# Mutating a nanobody against a cyanobacterial serine esterase

The target was a serine esterase from Cyanophyceae.

Target sequence: MYQGLAESRQLLIDWLQSLESTTGVPLSRTILSGFSQGGAMTLDVGLNLPLAGLIVMSGYLHPDVETTTKSSFPPTLIMHGRNDEVVPLQAALKARETVESLGVATEYHEFDMGHEISPQMLEVLRNFVVNAIG

Starting nanobody, numbered sequentially: QVQLVESGGGSVQPGESLRLSCQASGRIDNFDLMAWYRQAPGKQRELVARISIYGFTKYGDSAWGRFTISRDNTRNTVYLQMTSLNVEDTAVYYCNGANFNIFSSEKKDDYWGRGTQVTVSS

Folding the sequences together gives this model.
Amino acid sequence: MYQGLAESRQLLIDWLQSLESTTGVPLSRTILSGFSQGGAMTLDVGLNLPLAGLIVMSGYLHPDVETTTKSSFPPTLIMHGRNDEVVPLQAALKARETVESLGVATEYHEFDMGHEISPQMLEVLRNFVVNAIG
Amino acid sequence: QVQLVESGGGSVQPGESLRLSCQASGRIDNFDLMAWYRQAPGKQRELVARISIYGFTKYGDSAWGRFTISRDNTRNTVYLQMTSLNVEDTAVYYCNGANFNIFSSEKKDDYWGRGTQVTVSS
């Protein structure tokens, strides 16, 4: 039986660290992305790993996220729907404000949509990925 | 088969409190949104409160400051704690559960309970 958030964090960290050995691709060439709860986990876990970038779609920042004092963090893309009823826009704005205050290079986009992934997001995603590992 | 079953309704005097519960049965996943709506005689159904699977809340004007919505995702249950009740709160209270398609804003699921009567009278 899992203990919830703390155990989920460690499982994701362990899995990500295993990817380097199993795939041969370093974390510095790996982009972590997630939607909704996955977006929250992307920030929660990804800020403390040497990843190429973070992509947060309709996510939020957990109130208990622990970050170490660092000189650099992965560049981070935050995308959100203005009409999102599941994760309100204010959660994305708070997440943006918080990570920017830590010194994270952050790109932020709002879309006229709900809790969803829509085609209008694709060009932004593509450009972010190309810049991060291109 | 999904059923939303409300409980906790009843008759109370002004100023008293009630706690409504709504349990989703026949479903192993939680809803993206759960909500309480109400409909008083002669009025349109209105949002009382809603809460997302992640705990984000929104309150209707009539409920703000007096009612608290919460949910227990392990029991697939949503609650409405109602305090400082007055006669205008008399209504049938309906539980709603909804999911969304992540590739469009269309609701994938939209289920309603049968309602529970709340009556506030002196």

All structures and effects on binding described here were computed, not measured.

## Round 1: L33D/S104N

The nanobody's Leu33, in CDR1, rested against target Glu85, while Ser104 in CDR3 grazed target Glu116. With both mutated, the design was expected to be a much weaker binder than the start, which remained the running best. No reliable pose emerged. Aspartate may have been repelled by Glu85, although the two mutations were not tested separately.

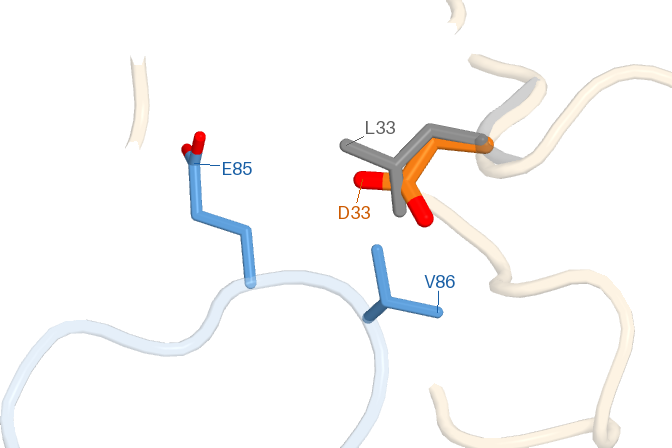
L33D laid onto the earlier design's pose near target Glu85 and Val86, with the old side chain gray, the new one orange and target residues blue. Each close-up shows one of several predicted models, with close polar atoms joined by dashes; the description keeps to bonds found in a majority of the models.

## Round 2: L33H/N101Q

Histidine replaced Leu33 beside target Glu85, and glutamine replaced CDR3's Asn101, which brushed target His115 and Glu116. The expected result was a much weaker binder.

His33 scarcely reached Glu85, Gln101 made no lasting contact, and the nanobody's Arg50 lost its salt bridge to Glu85. In CDR3, Phe103 took over Ile102's packing against target Phe35 and its backbone hydrogen bond to target Ile117, suggesting that the loop had slipped by one residue.

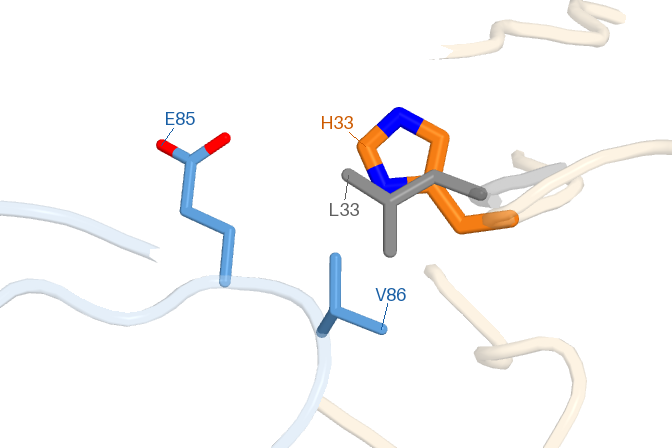
L33H beside target Glu85 and Val86.

## Round 3: Y54F/F56D

In CDR2, Tyr54 hydrogen-bonded to target Ser36 and lay against Gln37, Tyr60, Val86 and Val87. Its neighbor Phe56 covered target Tyr60, Val87, Pro88 and Ala91. Mutating both was expected to give a much weaker binder, and the complex could not be modelled with confidence. Removing the hydroxyl, placing a charge on a largely nonpolar patch, or both could have been responsible.

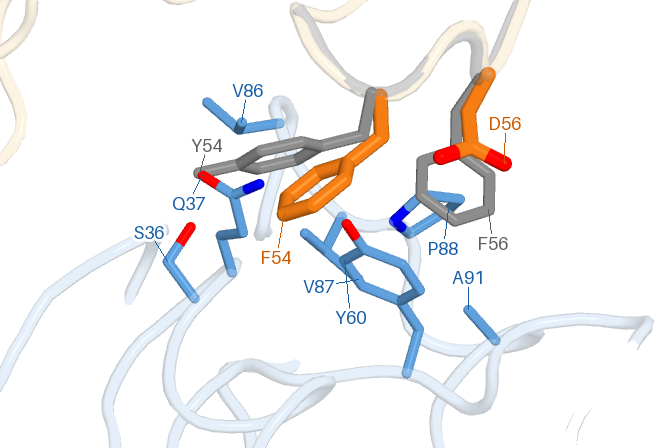
Y54F/F56D laid onto the earlier design's pose, with target Ser36, Tyr60, Val87 and Pro88.

## Round 4: F100L

Phe100 in CDR3, which leaned on target Val86, became leucine. This variant was expected to be a stronger binder and became the running best. Leu100 touched the same valine, so the contacts alone did not explain the gain. A smaller side chain may have fitted more easily than the rigid ring.

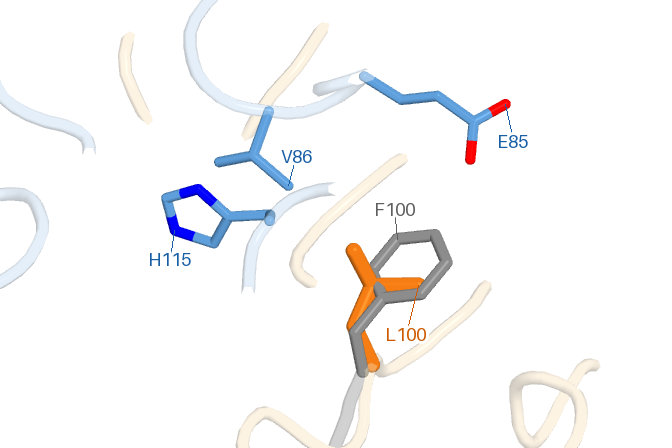
F100L with target Glu85, Val86 and His115.

## Round 5: F56L

The same substitution was made at the nanobody's Phe56, which spanned target Tyr60, Val87, Pro88 and Ala91. Compared with the F100L running best, a weaker binder was expected.

Leu56 reached only target Glu85 and Pro88, and the pose shifted. The nanobody's Asp32, Ile53 and Tyr54 picked up contacts, but Tyr54 lost its hydrogen bond to target Ser36, and Leu33 and Arg50 no longer packed against Glu85. The broad phenyl ring probably helped set the nanobody's orientation.

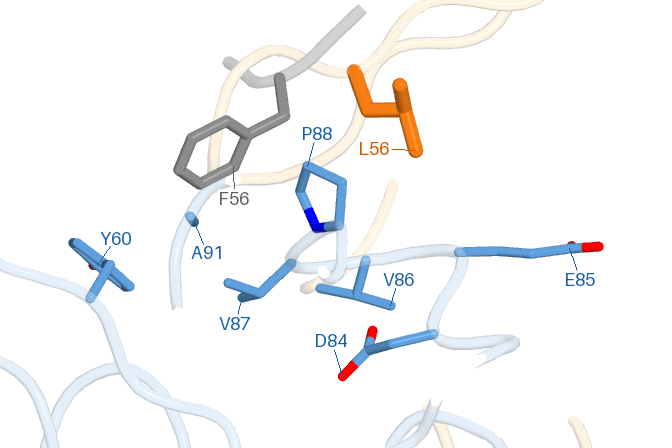
F56L with target Tyr60, Glu85, Val87, Pro88 and Ala91.

## Round 6: L33R/R50L

In the running best, Leu33 touched target Glu85 and Val86, while CDR2's Arg50 lay against Glu85 and formed a salt bridge with it. Swapping the two side chains was expected to produce a weaker binder. Arg33 took over the salt bridge and Leu50 packed against Glu85, but position 33 lost Val86. Keeping the charge pair apparently did not compensate for moving the leucine.

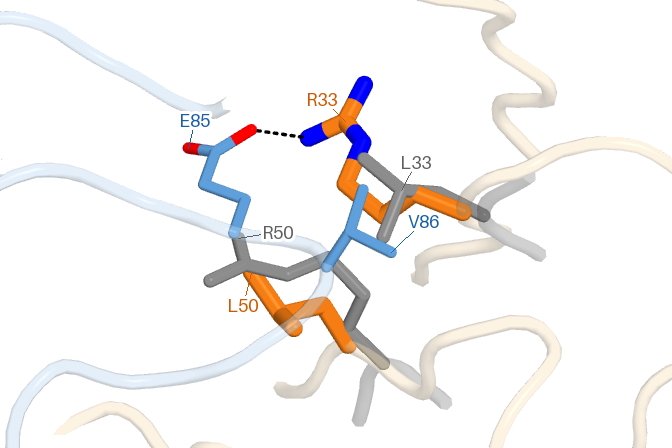
L33R/R50L beside target Glu85 and Val86.

## Round 7: L100S

The nanobody's Leu100, in contact with target Val86, was shortened to a polar serine. The variant was expected to bind about as well as the running best and was not kept.

Ser100 touched target His115 instead. Elsewhere in CDR3, Ile102 gained packing against target Ile117, and Lys107 formed a salt bridge with target Glu85. These contacts may have offset the loss, or the benefit of F100L may have come mainly from removing bulk.

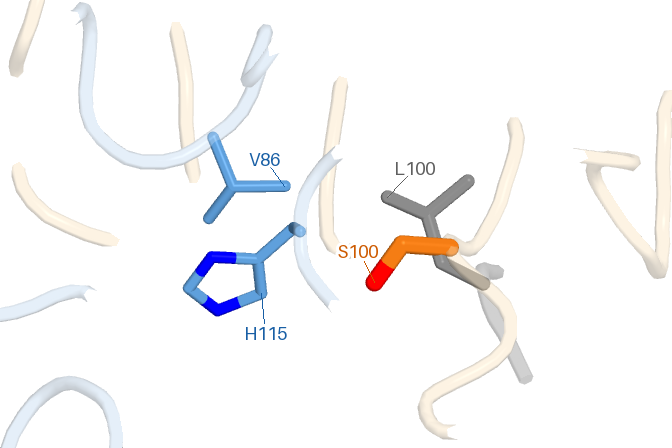
L100S with target Val86 and His115.

## Round 8: Y54H/F56P

Histidine and proline replaced the CDR2 aromatics that bonded to target Ser36 and covered the surface around Tyr60 and Val87. This design was expected to be a far weaker binder, and it yielded no trustworthy pose. Both replacements offer less nonpolar surface, and proline's restricted backbone may also have distorted the loop.

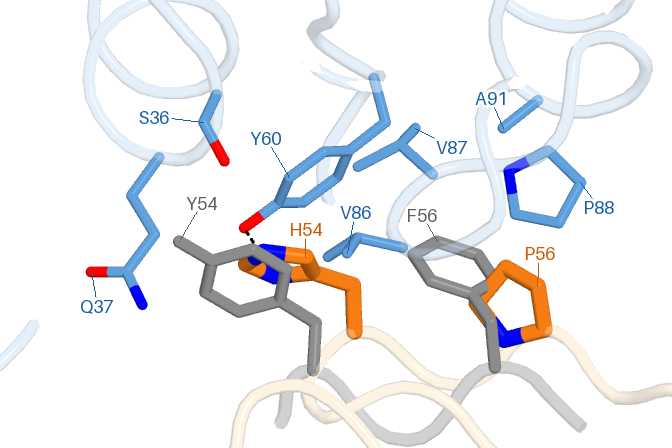
Y54H/F56P laid onto the earlier design's pose, with target Ser36, Tyr60, Val87 and Pro88.

## Round 9: L33A/Y54Q

Alanine replaced the nanobody's Leu33, next to target Glu85 and Val86, and glutamine replaced Tyr54, the partner of target Ser36. Together they were expected to make a much weaker binder.

Gln54 preserved the hydrogen bond and most of the packing, but lost Val86. Ala33 had no stable contact, and the nanobody's Arg50 stopped packing against Glu85, though its Ile102 gained packing with target Ile117. Poorer coverage of Glu85 and Val86 was a plausible cause, with each mutation's share unclear.

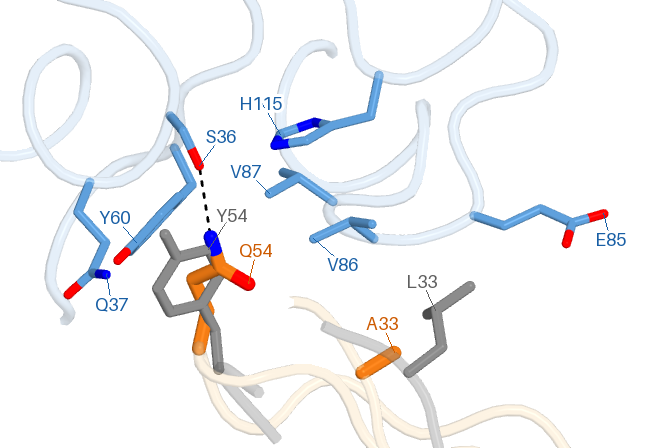
L33A/Y54Q with target Ser36, Gln37, Tyr60, Glu85, Val86 and Val87.

## Round 10: I53V/F103W

Ile53 in CDR2 only skimmed target Val86, and Phe103 in CDR3 lightly touched target Ile117. Expected binding was about the same after both mutations, so the running best stood. Val53 remained marginal, Trp103 settled against Ile117, and the nanobody's Ser105 added packing with target Glu116. Extra contact in this region seemed to be worth little.

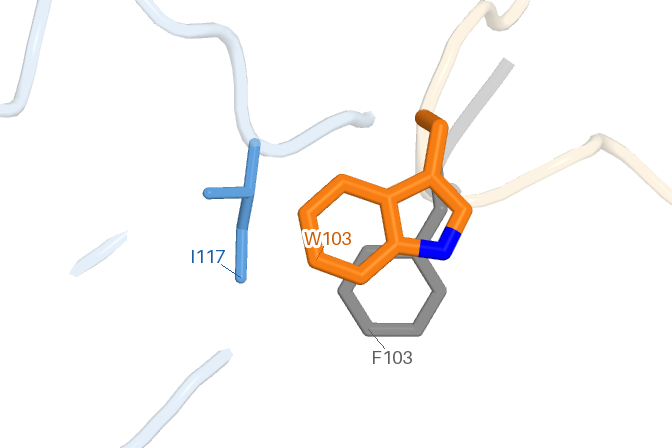
F103W beside target Ile117.

## Round 11: L33K/R50N

Lysine replaced Leu33, which touched target Glu85 and Val86, and asparagine replaced Arg50, a salt-bridge partner of Glu85. A much weaker binder was expected. Lys33 paired with Glu85 but missed Val86, and Asn50 made no persistent contact. As in round 6, a relocated salt bridge appeared insufficient, and the loss of packing at position 50 may have added to the cost.

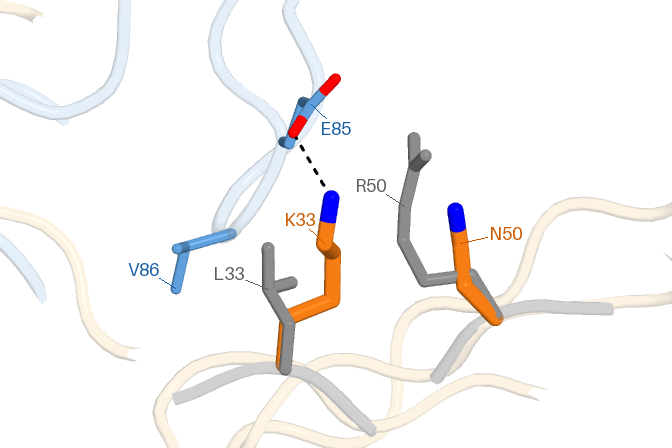
L33K/R50N beside target Glu85 and Val86.

## Round 12: D32F/K108Y

Asp32 in CDR1 made glancing contact with target Val86, and Lys108 in CDR3 formed a salt bridge with target Glu85 in the running best. With aromatics at both positions, the nanobody was expected to be a weaker binder.

Phe32 packed against Val86, and the nanobody's Ser105 gained a hydrogen bond to the backbone of target His115, but Tyr108 had no consistent partner. The lost salt bridge may have outweighed both additions.

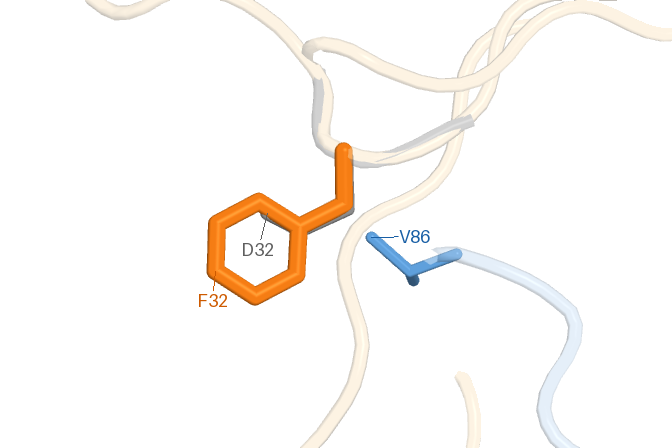
D32F beside target Val86.

## Round 13: L33A

The nanobody's Leu33, lying across target Glu85 and Val86, was cut back to alanine with no other change. This alone was expected to give a much weaker binder. Ala33 hardly reached Glu85 and lost Val86, suggesting that leucine's nonpolar bulk was needed there. This mutation could therefore have accounted for the result of round 9 without Y54Q.

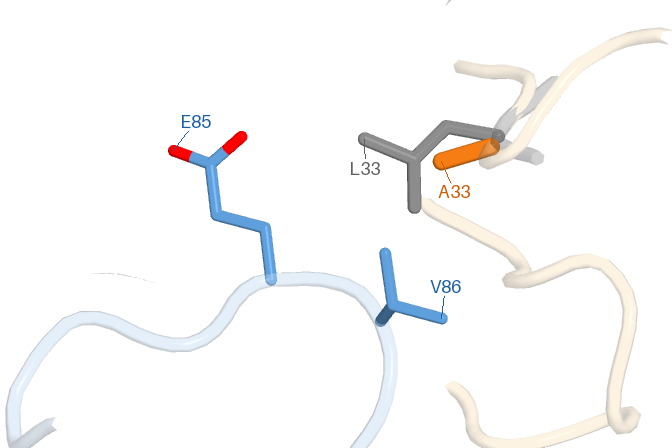
L33A beside target Glu85 and Val86.

## Round 14: E106S/K108R

In CDR3, serine replaced Glu106, which had no regular target contact, and arginine replaced Lys108, which paired with target Glu85. Expected to be a stronger binder, this variant became the running best, carrying both mutations alongside F100L.

Arg108 kept the salt bridge and Ser106 still had no partner, so the contacts gave no clear explanation. Arginine's guanidinium group may have engaged the carboxylate better, or removing a negative charge may have eased the approach to an acidic site.

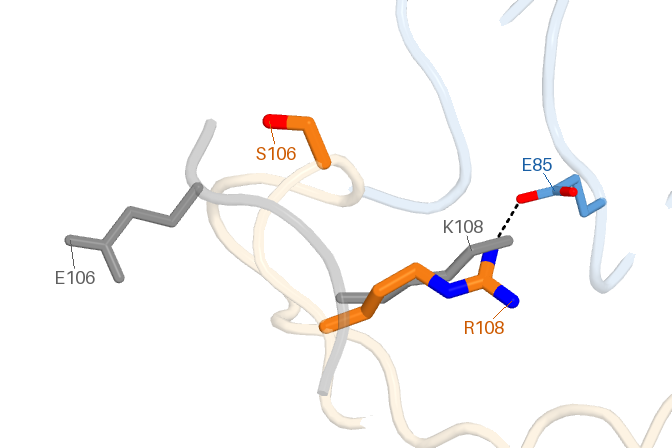
E106S/K108R with target Glu85.

## Round 15: M34V

Met34 in CDR1, which made no sustained contact with the target, became valine. Binding was expected to be essentially unchanged, and the mutation was not retained. Val34 did not engage the target either, probably because this position usually faces the nanobody's core.

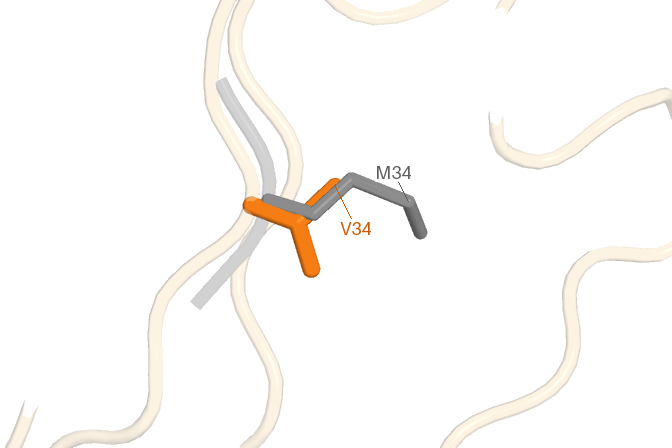
M34V, with no target residue close enough to be drawn.

## Round 16: R50Y

Tyrosine replaced the nanobody's Arg50, which offered target Glu85 both packing and a salt bridge. The result was expected to be a comparable binder, leaving the running best in place. Tyr50 kept the packing without the charge pair. Covering Glu85 may have mattered more here than charge, at least while the nanobody's Arg108 supplied another salt bridge.

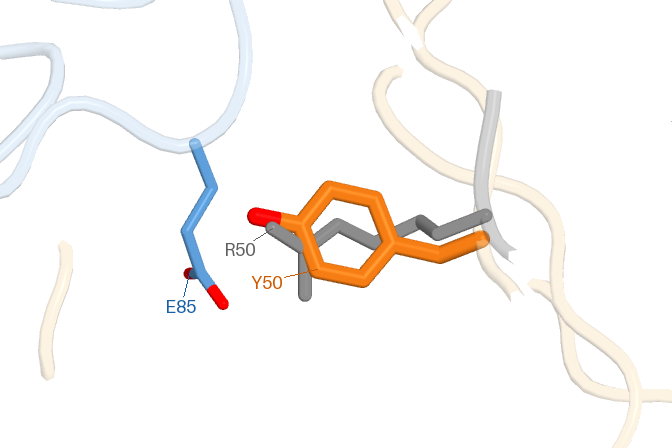
R50Y beside target Glu85.

## The final design

The best design overall carried F100L/E106S/K108R. It was expected to be a stronger binder than the start, and its interface was predicted with moderate confidence.

Final sequence: QVQLVESGGGSVQPGESLRLSCQASGRIDNFDLMAWYRQAPGKQRELVARISIYGFTKYGDSAWGRFTISRDNTRNTVYLQMTSLNVEDTAVYYCNGANLNIFSSSKRDDYWGRGTQVTVSS

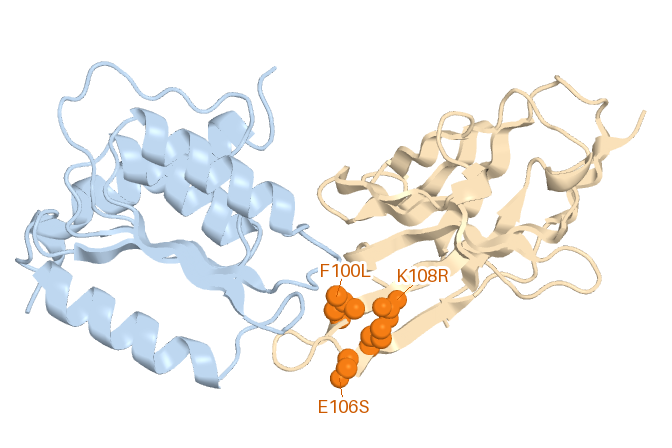
The whole final complex, with the target pale blue, the nanobody pale orange and the side chains of F100L/E106S/K108R as orange spheres.

## What this target wants from a binder

The predictions favored close packing over the target loop from Glu85 to Pro88. The clearest needs were leucine at nanobody position 33 and phenylalanine at 56, each supported by a single mutation. Tyr54 linked this loop to target Ser36, although it was never mutated alone, and Ser52, never varied, hydrogen-bonded to the backbone of target Val86.

In CDR3, the predictions favored a side chain smaller than phenylalanine at 100, and Ser106 together with Arg108, which paired with target Glu85. Ile102 and Ser105, also never varied, held a second patch through hydrogen bonds to target Ile117 and Glu116, respectively. In CDR2, position 50 accepted arginine or tyrosine, both large enough to rest against Glu85.

The changes to avoid were shrinking nanobody position 33 or removing the ring at 56. Every variant with a charged or polar residue at 33 also fared worse, though each carried a second mutation. Adding aromatic bulk at 32 or 103 created contacts but brought no predicted gain in the pairs tested.